# Shaping a nanobody against a 2Fe-2S domain

The target is a 2Fe-2S iron-sulfur cluster binding domain-containing protein from Chitinophagaceae.

Target sequence: MQQKDISITVLIDEDRYELNTYEREYRNVMALIQDNLCPDEFGECGGQGRCCTCLVEVLNKNIELPAPQGNEAATLAKHHVTGPARRLSCHLLIDRKLNNLEIKLCRE

Starting nanobody, numbered sequentially like the target: EVQLQASGGGLVQAGGSLRLSCAASRSISSLSYHGWYRQAPGKQRELVASIASDDYTVYPDSVKGRFAISRDNAENTVYLQMNSLKPEDTAVYYCNTWDKYLNDFWGQGTQVTVSS

A model of the two together, with the target as the first chain:
């Protein structure tokens, strides 16, 4: 009965991955990516929002996201990351509003 | 659509102050992020202040303690108070806002020139 009703598409370089999950399986998008894809040099601060190794670019045009706050906002500013679509995936908490999220890992 | 009009730039001596204004074409209380950026010739555009909908503010070390961002929802305007200005602050200053659907809006720049 536990349906995976949240679909998140992850692009890494030229490869496309569709990951299915449900609320409470993973706390945030970084954890989902680490568990399913294990990318090199990803999430090195353990999701504390102090580094940019979990940086992703949101490709959706119509998905609702709150602006970066707290540690995320400070870290993005320190690394000169601008714009509303580049986010730390450790601060993208998984809930139903993220269904159909499409993101690209921002590798150097 | 949101249109942003930045104003308040000008020429000022080092140590002086300026207040920049960014007027929005619709209510800023519905917008999730406001930022001021600057760009000097030959340099990358850099954040100098931002304020989120919950009033969390971010300043880089180069301006911390000298610049203050604020907003006035009744006037649909975001401000940047710049104190203790240095020649290094000379740049075109741009205001920026985002809505909650990741739409990105930029104003035209206003020139700030700090003479020594």
């Amino acid at each position: 009965m536990q349906q995976k009703d949240i679909s998140i598409t992850v692009l890494i370089d030229e490869d496309r991955y569709e990951l299915n999950t449900y609320e409470r399986e993973y706390r945030n998008v970084m954890a989902l990516i680490q568990d399913n894809l294990c990318p090199d040099e990803f999430g090195e601060c353990g999701g504390q929002g102090r580094c940019c190794t979990c940086l992703v670019e949101v490709l959706n045009k119509n998905i609702e996201l709150p602006a970066p706050q707290g540690n995320e906002a400070a870290t993005l500013a320190k690394h000169h990351v601008t714009g509303p679509a580049r986010r730390l995936s450790c601060h993208l908490l998984i809930d139903r509003k993220l269904n159909n999220l499409e993101i690209k890992l921002c590798r150097e | 659509e949101v249109q942003l009009q930045a104003s308040g730039g000008g020429l000022v001596q080092a140590g002086g102050s300026l207040r920049l204004s960014c007027a929005a074409s619709r209510s800023i209380s519905s917008l999730s992020y406001h930022g001021w950026y600057r760009q000097a010739p030959g340099k990358q555009r850099e954040l100098v202040a931002s304020i989120a909908s919950d009033d969390y503010t971010v300043y880089p070390d180069s301006v911390k303690g000298r610049f203050a961002i604020s907003r006035d929802n009744a006037e649909n305007t975001v401000y940047l108070q710049m104190n203790s200005l240095k020649p290094e602050d000379t740049a075109v200053y741009y205001c920026n806002t985002w809505d909650k659907y990741l739409n990105d809006f930029w104003g035209q720049g206003t020139q700030v020139t700090v003479s020594s």

Every structure and binding outcome here comes from prediction, and none has been measured.

## CDR3 and its neighboring loops

Does the Y56L/K100L/L102F variant show enhanced predicted affinity over the starting design? The binder's Tyr56 hydrogen-bonds to the backbone of target Gly70, Lys100 lies against target Glu64 and pairs backbones with Leu65, and Leu102 nestles among target Val58, Leu65 and Pro84.

No, it is greatly diminished, and no reliable complex emerges. Two polar side chains disappear while position 102 grows bulkier, and any of these changes could be responsible.

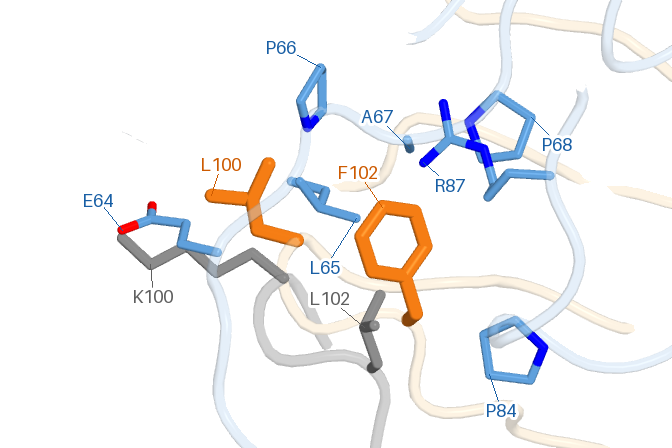
L102F and K100L near target Glu64, Leu65 and Pro84, with old side chains in gray, new ones in orange and target residues in blue. Only one of the repeated predictions is pictured each time, with dashes for its possible hydrogen bonds; only those that persist from model to model count as bonds in the text.

True or false: Y33A/L102Y/N103H weakens predicted binding. The binder's Tyr33 only grazes target Ala67 and Asn103 grazes Pro84, while Leu102 fills its hydrophobic patch.

True, and by a lot, leaving the binding mode uncertain. A ring at 102 may be too large for the patch, though removing Tyr33 could also unsettle the nanobody's own loops.

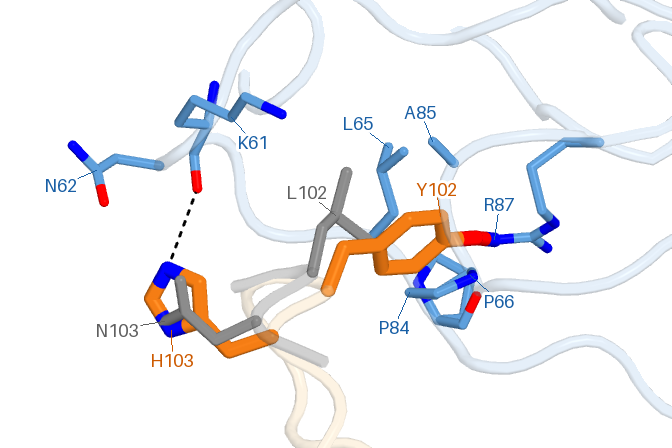
L102Y and N103H beside target Leu65, Pro84 and Ala85.

With A52G/S53N/Y56M, is the binder predicted to be less sticky? Its Ala52 brushes target Pro68 and Gln69, Ser53 has no lasting contact, and Tyr56 bonds to target Gly70.

No, it is about equally sticky, so the starting design remains the running best. None of the new residues holds a consistent contact, which suggests that Tyr56's hydrogen bond is dispensable.

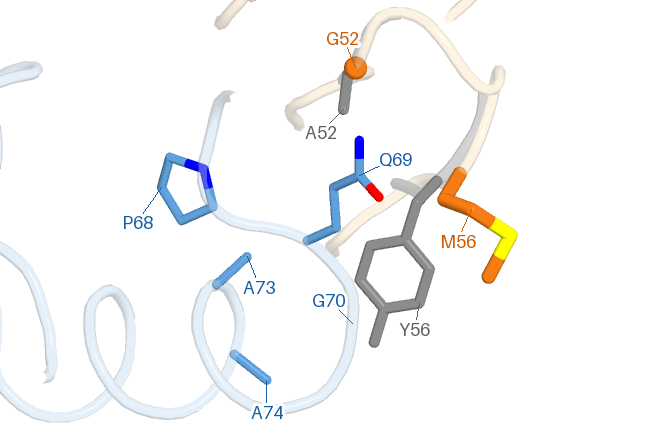
Y56M and A52G near target Pro68, Gln69 and Gly70.

Does S32N/D54Q/L102Y improve predicted affinity? In the binder, Ser32 skims target Ala67, Asp54 hydrogen-bonds to target Gln69, and Leu102 sits against target Val58, Leu65 and Pro84.

No, it falls sharply, with no dependable placement on the target. An aromatic residue at 102 is again a suspect, but lengthening and neutralizing Asp54 could matter just as much.

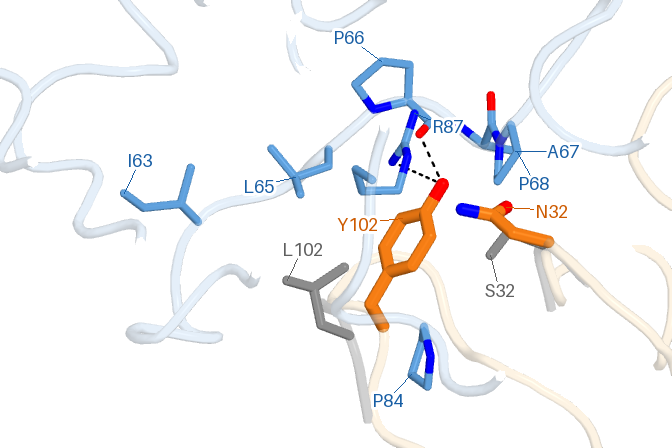
L102Y and S32N near target Leu65, Ala67 and Pro84.

## The target's ridge from Leu65 to Gly70

True or false: S32Y/Y56N/L102I makes a weaker predicted binder. The binder's Ser32 hardly reaches target Ala67, Tyr56 bonds to target Gly70, and Leu102 touches target Val58, Leu65 and Pro84.

False: it is predicted to bind far more strongly and becomes the running best. Tyr32 lies along target Leu65, Pro66, Ala67 and Pro68 and hydrogen-bonds to the Leu65 backbone. Ile102 keeps target Val58 and reaches Asn60, Lys61 and Ala85, while Asn56 rests on Gly70.

Elsewhere, the binder's Asp54 gains a bond to the target's Gly70 backbone and Tyr101 adds target Lys61 and Ile63, though Tyr37 lets go of target Thr82 and Trp98 of Ala67. Prolines offer good nonpolar surfaces for an aromatic ring, so Tyr32 plausibly helps, but the three mutations share the credit.

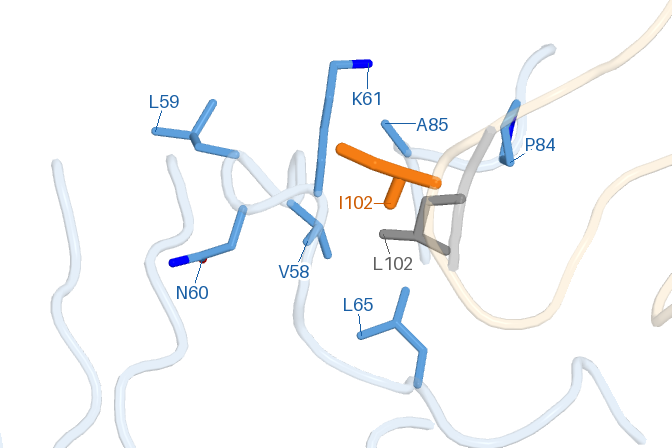
L102I among target Val58, Asn60, Lys61 and Ala85.

With N56H/K100S/I102N, does the modelled binder become less sticky? Its Asn56 rests on target Gly70, Lys100 now forms a salt bridge with target Glu64, and Ile102 leans on target Val58 and Ala85.

Yes, much less, and the complex is poorly defined. Serine cannot replace the salt bridge, and asparagine puts a polar group on a partly hydrophobic patch, so both are plausible costs.

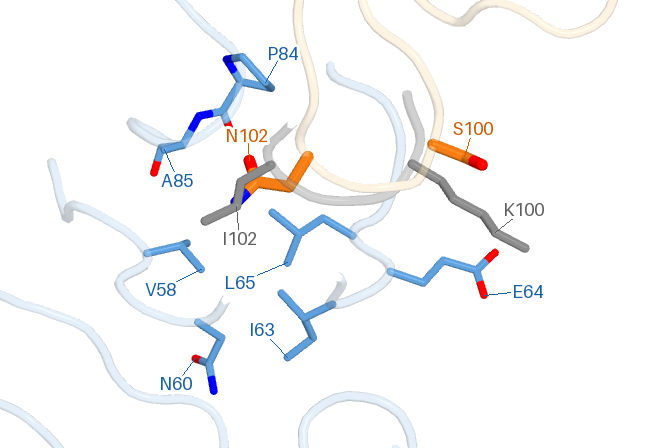
I102N and K100S near target Val58, Glu64 and Ala85.

Does Y32E/N56Y/I102G show enhanced predicted affinity over the running best? The binder's Tyr32 covers target Leu65 through Pro68, Asn56 meets target Gly70, and Ile102 occupies the patch by target Val58.

No, it is heavily diminished, without a trustworthy docking. Tyrosine at 56 was accommodated at the start, so the likelier problems are a charge on the proline-rich ridge and an empty space at 102.

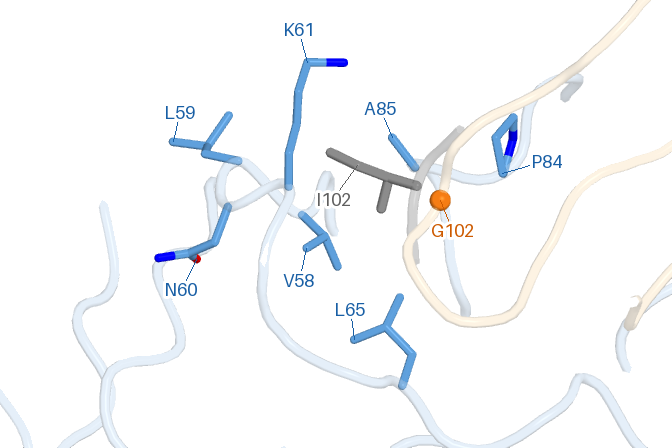
I102G laid onto the earlier design's pose, near target Val58, Asn60 and Ala85.

## The flanks: CDR2 and the tip of CDR3

True or false: S53I/V58F/Y101H weakens computed binding. The binder's Ser53 brushes target Ala67 and Pro68, its own Val58 touches target Ala73 and Ala74, and Tyr101 spans target Lys61 through Glu64.

False; predicted binding barely shifts, and the variant is set aside. Ile53 remains peripheral, and Phe58 reaches along the target's helix to Ala74, Ala77 and Lys78. His101 keeps target Asn62 through Glu64 but loses Lys61, and the binder's Trp98 leaves target Pro68. Gains and losses may cancel, with histidine's ring a passable substitute for tyrosine's.

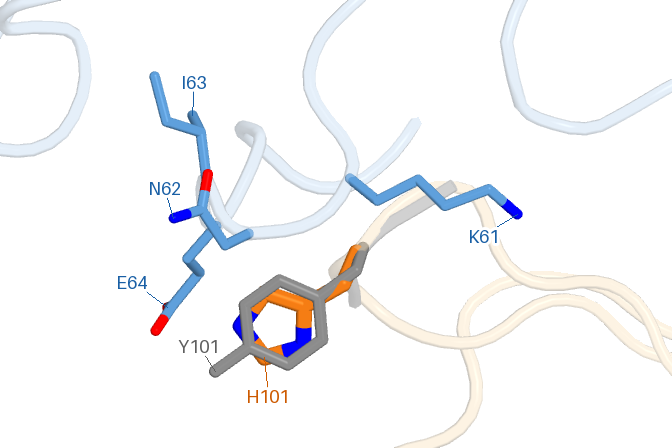
Y101H beside target Lys61, Asn62, Ile63 and Glu64.

Is the binder predicted to be less sticky with D54K/K100R/N103F? Its Asp54 bonds to the backbone of target Gly70, Lys100 pairs with target Glu64, and Asn103 lightly touches target Lys61 and Pro84.

Yes, far less, and it finds no convincing position. Lysine cannot accept a backbone hydrogen bond as aspartate can, which may explain the drop. Arginine keeps the charge at 100, but its different shape could also contribute.

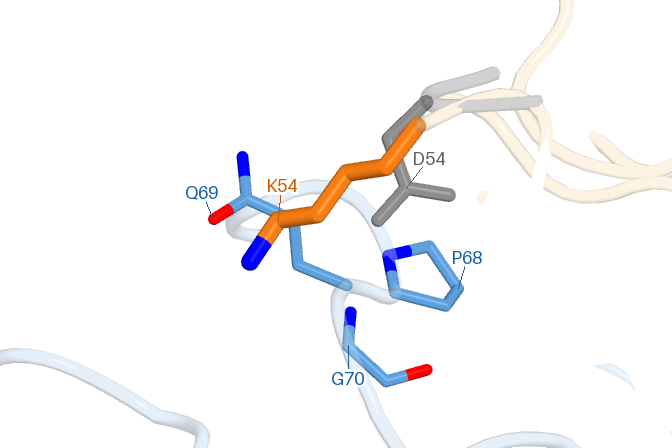
D54K laid onto the earlier design's pose, near target Pro68, Gln69 and Gly70.

Does Y32K/S53N/N56H enhance predicted affinity? The binder's Tyr32 lines the ridge from target Leu65 to Pro68, Ser53 sits at that ridge's edge, and Asn56 touches target Gly70.

No, it drops steeply, and the interface cannot be read reliably. S53N was part of a neutral variant earlier, which points toward the lost ring at 32 or the histidine at 56.

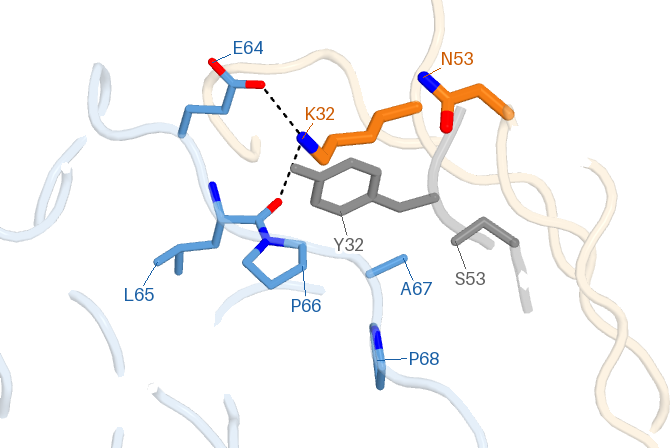
Y32K and S53N near target Leu65, Pro66, Ala67 and Pro68.

True or false: Y32N/Y101D/D104L makes a weaker predicted binder. The binder's Tyr32 lies on the ridge, Tyr101 covers target Lys61 through Glu64, and Asp104 rests against target Pro84.

True, much weaker, with no settled binding mode. Two broad rings give way to short polar side chains, and Asp101 may also be repelled by target Glu64. The effect of Leu104 cannot be separated out.

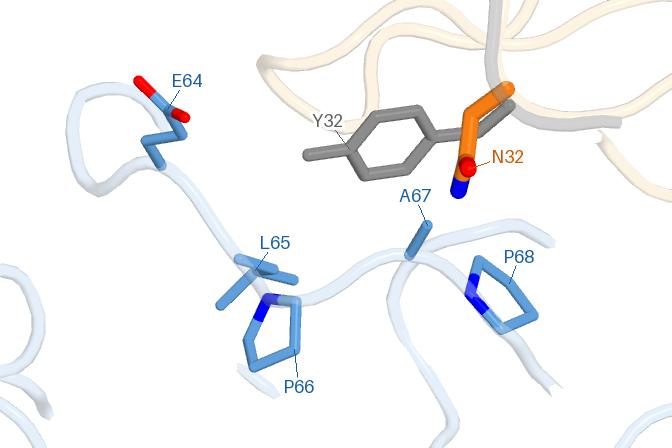
Y32N laid onto the earlier design's pose, along target Leu65 through Pro68.

With A52I/S53I/V58T, is the binder expected to become less sticky? Its Ala52 just reaches target Pro68, Ser53 skims target Ala67 and Pro68, and its Val58 meets target Ala73 and Ala74.

No, it is predicted to be stickier, and this variant becomes the running best. Ile52 now presses against target Pro68 and Gln69, although the binder's Trp98 loses Pro68. Ile53 still makes only glancing contact, and Thr58 keeps target Ala74. The larger hydrophobic side chain at 52 is the likeliest contributor, though it is never tested alone.

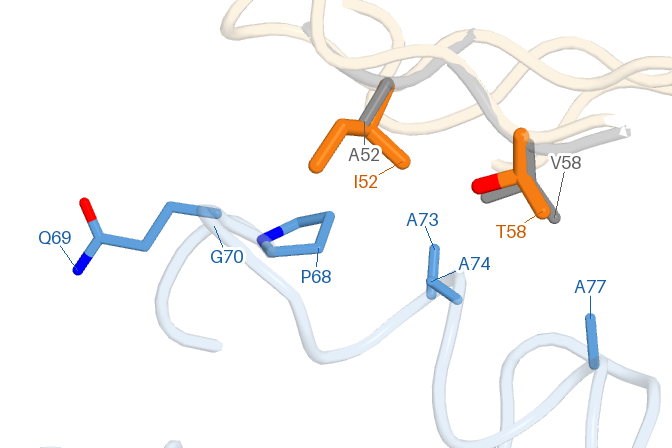
V58T and A52I near target Pro68, Gln69 and Ala74.

Does I52P/I53R/D54Y show enhanced predicted affinity over the new running best? The binder's Ile52 sits on target Pro68 and Gln69, Ile53 brushes the ridge, and Asp54 touches target Gln69 while bonding to Gly70.

No, it is greatly diminished, and the docking becomes uncertain. Proline may distort CDR2, while tyrosine removes the compact hydrogen-bond acceptor at 54.

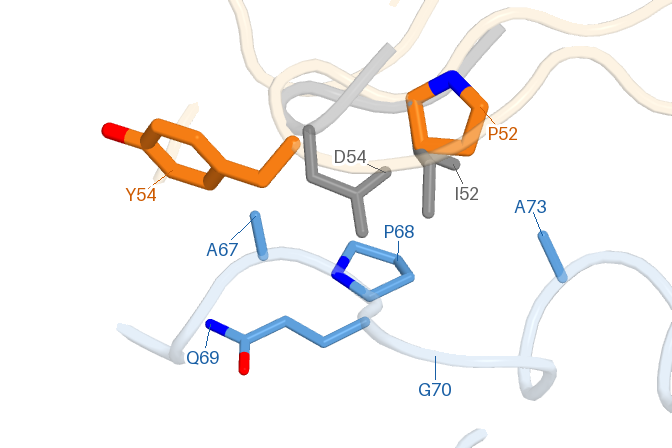
I52P and D54Y near target Pro68, Gln69 and Gly70.

## Where CDR1 and CDR3 meet the target's loop

True or false: I53S/K100S/I102N weakens predicted binding. The binder's Ile53 grazes target Ala67 and Pro68, Lys100 salt-bridges to target Glu64, and Ile102 contacts target Val58, Asn60, Lys61, Pro84 and Ala85.

True, severely, and no credible complex forms in the model. Serine at 53 served in earlier designs, so suspicion falls on K100S and I102N, which have now appeared together in two much weaker variants.

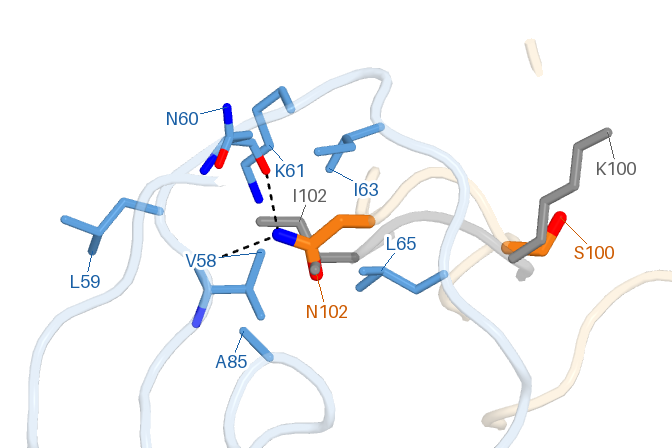
I102N and K100S near target Val58, Asn60, Leu65 and Ala85.

Does Y32F/N56E/Y101K leave the modelled binder less sticky? Its Tyr32 hydrogen-bonds to the backbone of target Leu65, Asn56 lies on target Gly70, and Tyr101 spans target Lys61 through Glu64.

Yes, far less, with its placement left in doubt. Phenylalanine keeps the ring but lacks the hydroxyl for that bond. Two new charges arrive as well, so the hydroxyl's value is unclear.

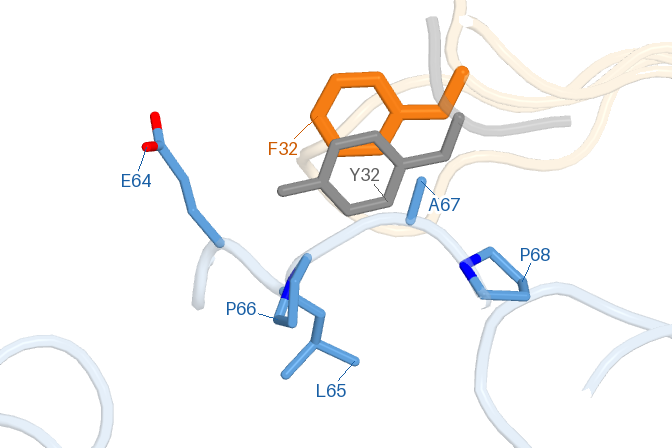
Y32F along target Leu65, Pro66, Ala67 and Pro68.

Does Y32F/N56L/Y101S enhance predicted affinity? The same binder residues are involved: Tyr32 on the ridge, Asn56 at target Gly70 and Tyr101 beside target Asn62 and Ile63.

No, it is again much reduced, with no reliable fit. Since this happens without added charges, the shared loss of the hydroxyl at 32 or the ring at 101 looks more likely to matter.

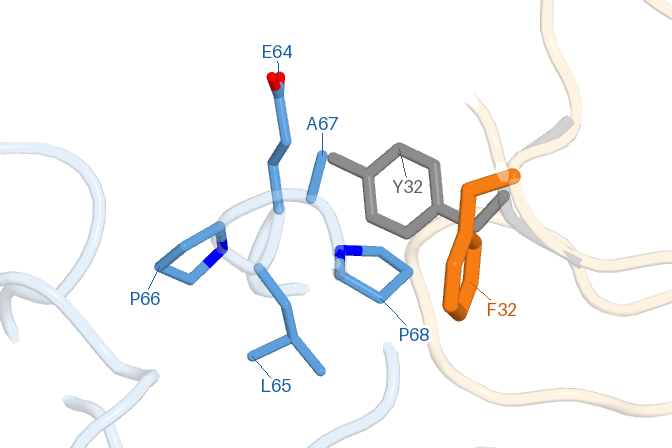
Y32F laid onto the earlier design's pose, beside target Leu65 through Pro68.

True or false: D54Y/Y101G/N103K makes a weaker predicted binder. The binder's Asp54 bonds to target Gly70, Tyr101 covers target Lys61 through Glu64, and Asn103 brushes target Lys61 and Pro84.

True, by a wide margin, and the complex is unresolved. Tyr32 is intact here, so it is evidently not enough on its own. Glycine strips away the surface at 101, Asp54's bond is probably lost, and Lys103 may repel target Lys61.

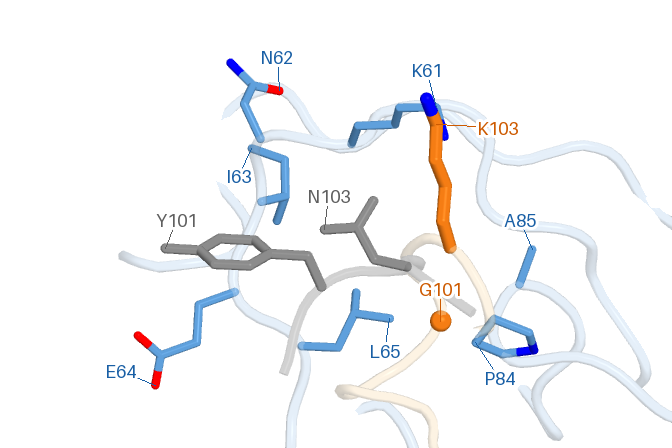
Y101G and N103K laid onto the earlier design's pose, near target Lys61 through Glu64 and Pro84.

With Y32T/Y101L/I102A, is the binder predicted to be less sticky? Its Tyr32 follows the ridge, Tyr101 lies along target Lys61 through Glu64, and Ile102 fills the space by target Val58 and Ala85.

Yes, much less, and no clear arrangement emerges. All three side chains shrink, probably leaving too little surface to hold this shallow loop.

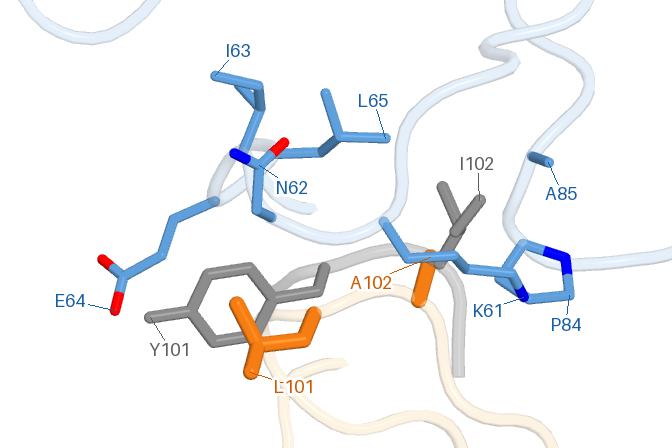
I102A and Y101L near target Lys61, Ile63, Pro84 and Ala85.

Does Y32N/I53S/I102L show enhanced predicted affinity over the running best? The binder's Tyr32 bonds to target Leu65 and covers the ridge, Ile53 skims that ridge, and Ile102 reaches from target Val58 to Ala85.

No, it is greatly diminished, though this complex can be interpreted. Asn32 only brushes the ridge, Ser53 has no stable contact, and Leu102 returns to target Val58, Leu65 and Pro84. The binder's Ile52 loses target Pro68, Asp54 its Gly70 bond, and Tyr101 its contact with Lys61. Meanwhile, binder Tyr37, Leu47 and Trp98 pick up target Thr82, Ala77 and Pro68, respectively. This resembles the starting interface, suggesting that Tyr32, Ile102 or both help set how the nanobody sits.

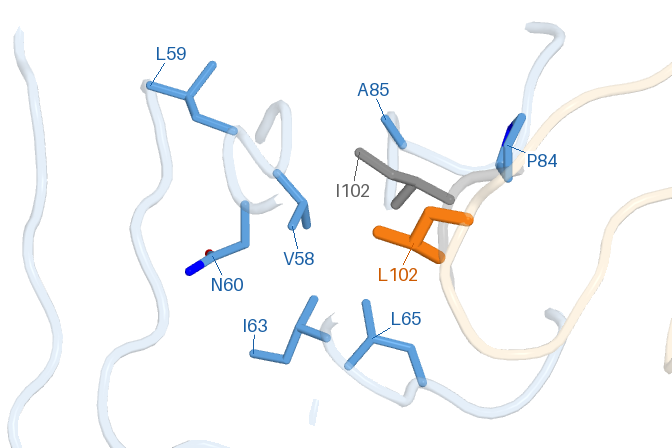
I102L among target Val58, Leu65, Pro84 and Ala85.

## The whole interface

The best design overall carries S32Y/A52I/S53I/Y56N/V58T/L102I. It is predicted to bind far better than the start, with a confidently modelled interface.

Final sequence: EVQLQASGGGLVQAGGSLRLSCAASRSISSLYYHGWYRQAPGKQRELVASIIIDDNTTYPDSVKGRFAISRDNAENTVYLQMNSLKPEDTAVYYCNTWDKYINDFWGQGTQVTVSS

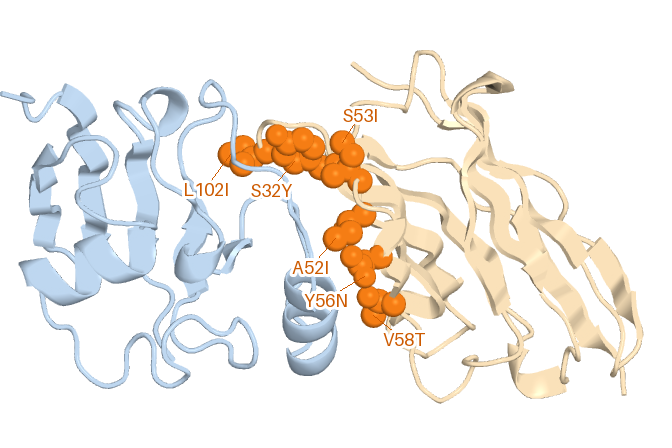
The final complex, with the target in pale blue, the binder in pale orange and side chains that differ from the start as orange spheres.

The predictions favor a binder that follows the target's loop from Asn60 to Gly70, combining close packing with backbone hydrogen bonds. In CDR1, they favor tyrosine at 32, with its ring over target Pro66 and Pro68 and a bond to Leu65. In CDR3, they favor lysine at 100 opposite target Glu64, a ring at 101 (tyrosine, or perhaps histidine), and isoleucine at 102 against target Val58 and Ala85.

In CDR2, the preferred combination is isoleucine at 52 on target Pro68, aspartate at 54 for the Gly70 backbone, and asparagine at 56. Binder positions 53 and 58 appear more forgiving. Support comes from the binder's Trp98 and Asp104 at target Pro84, and from framework Tyr37, which hydrogen-bonds to target Thr82.

The predictions disfavor variants with aromatic, polar or tiny residues at 102, longer side chains at 54, no ring at 101, or replacements for Tyr32 and Lys100. Because every mutation came in a group of three, these preferences are inferences from combinations.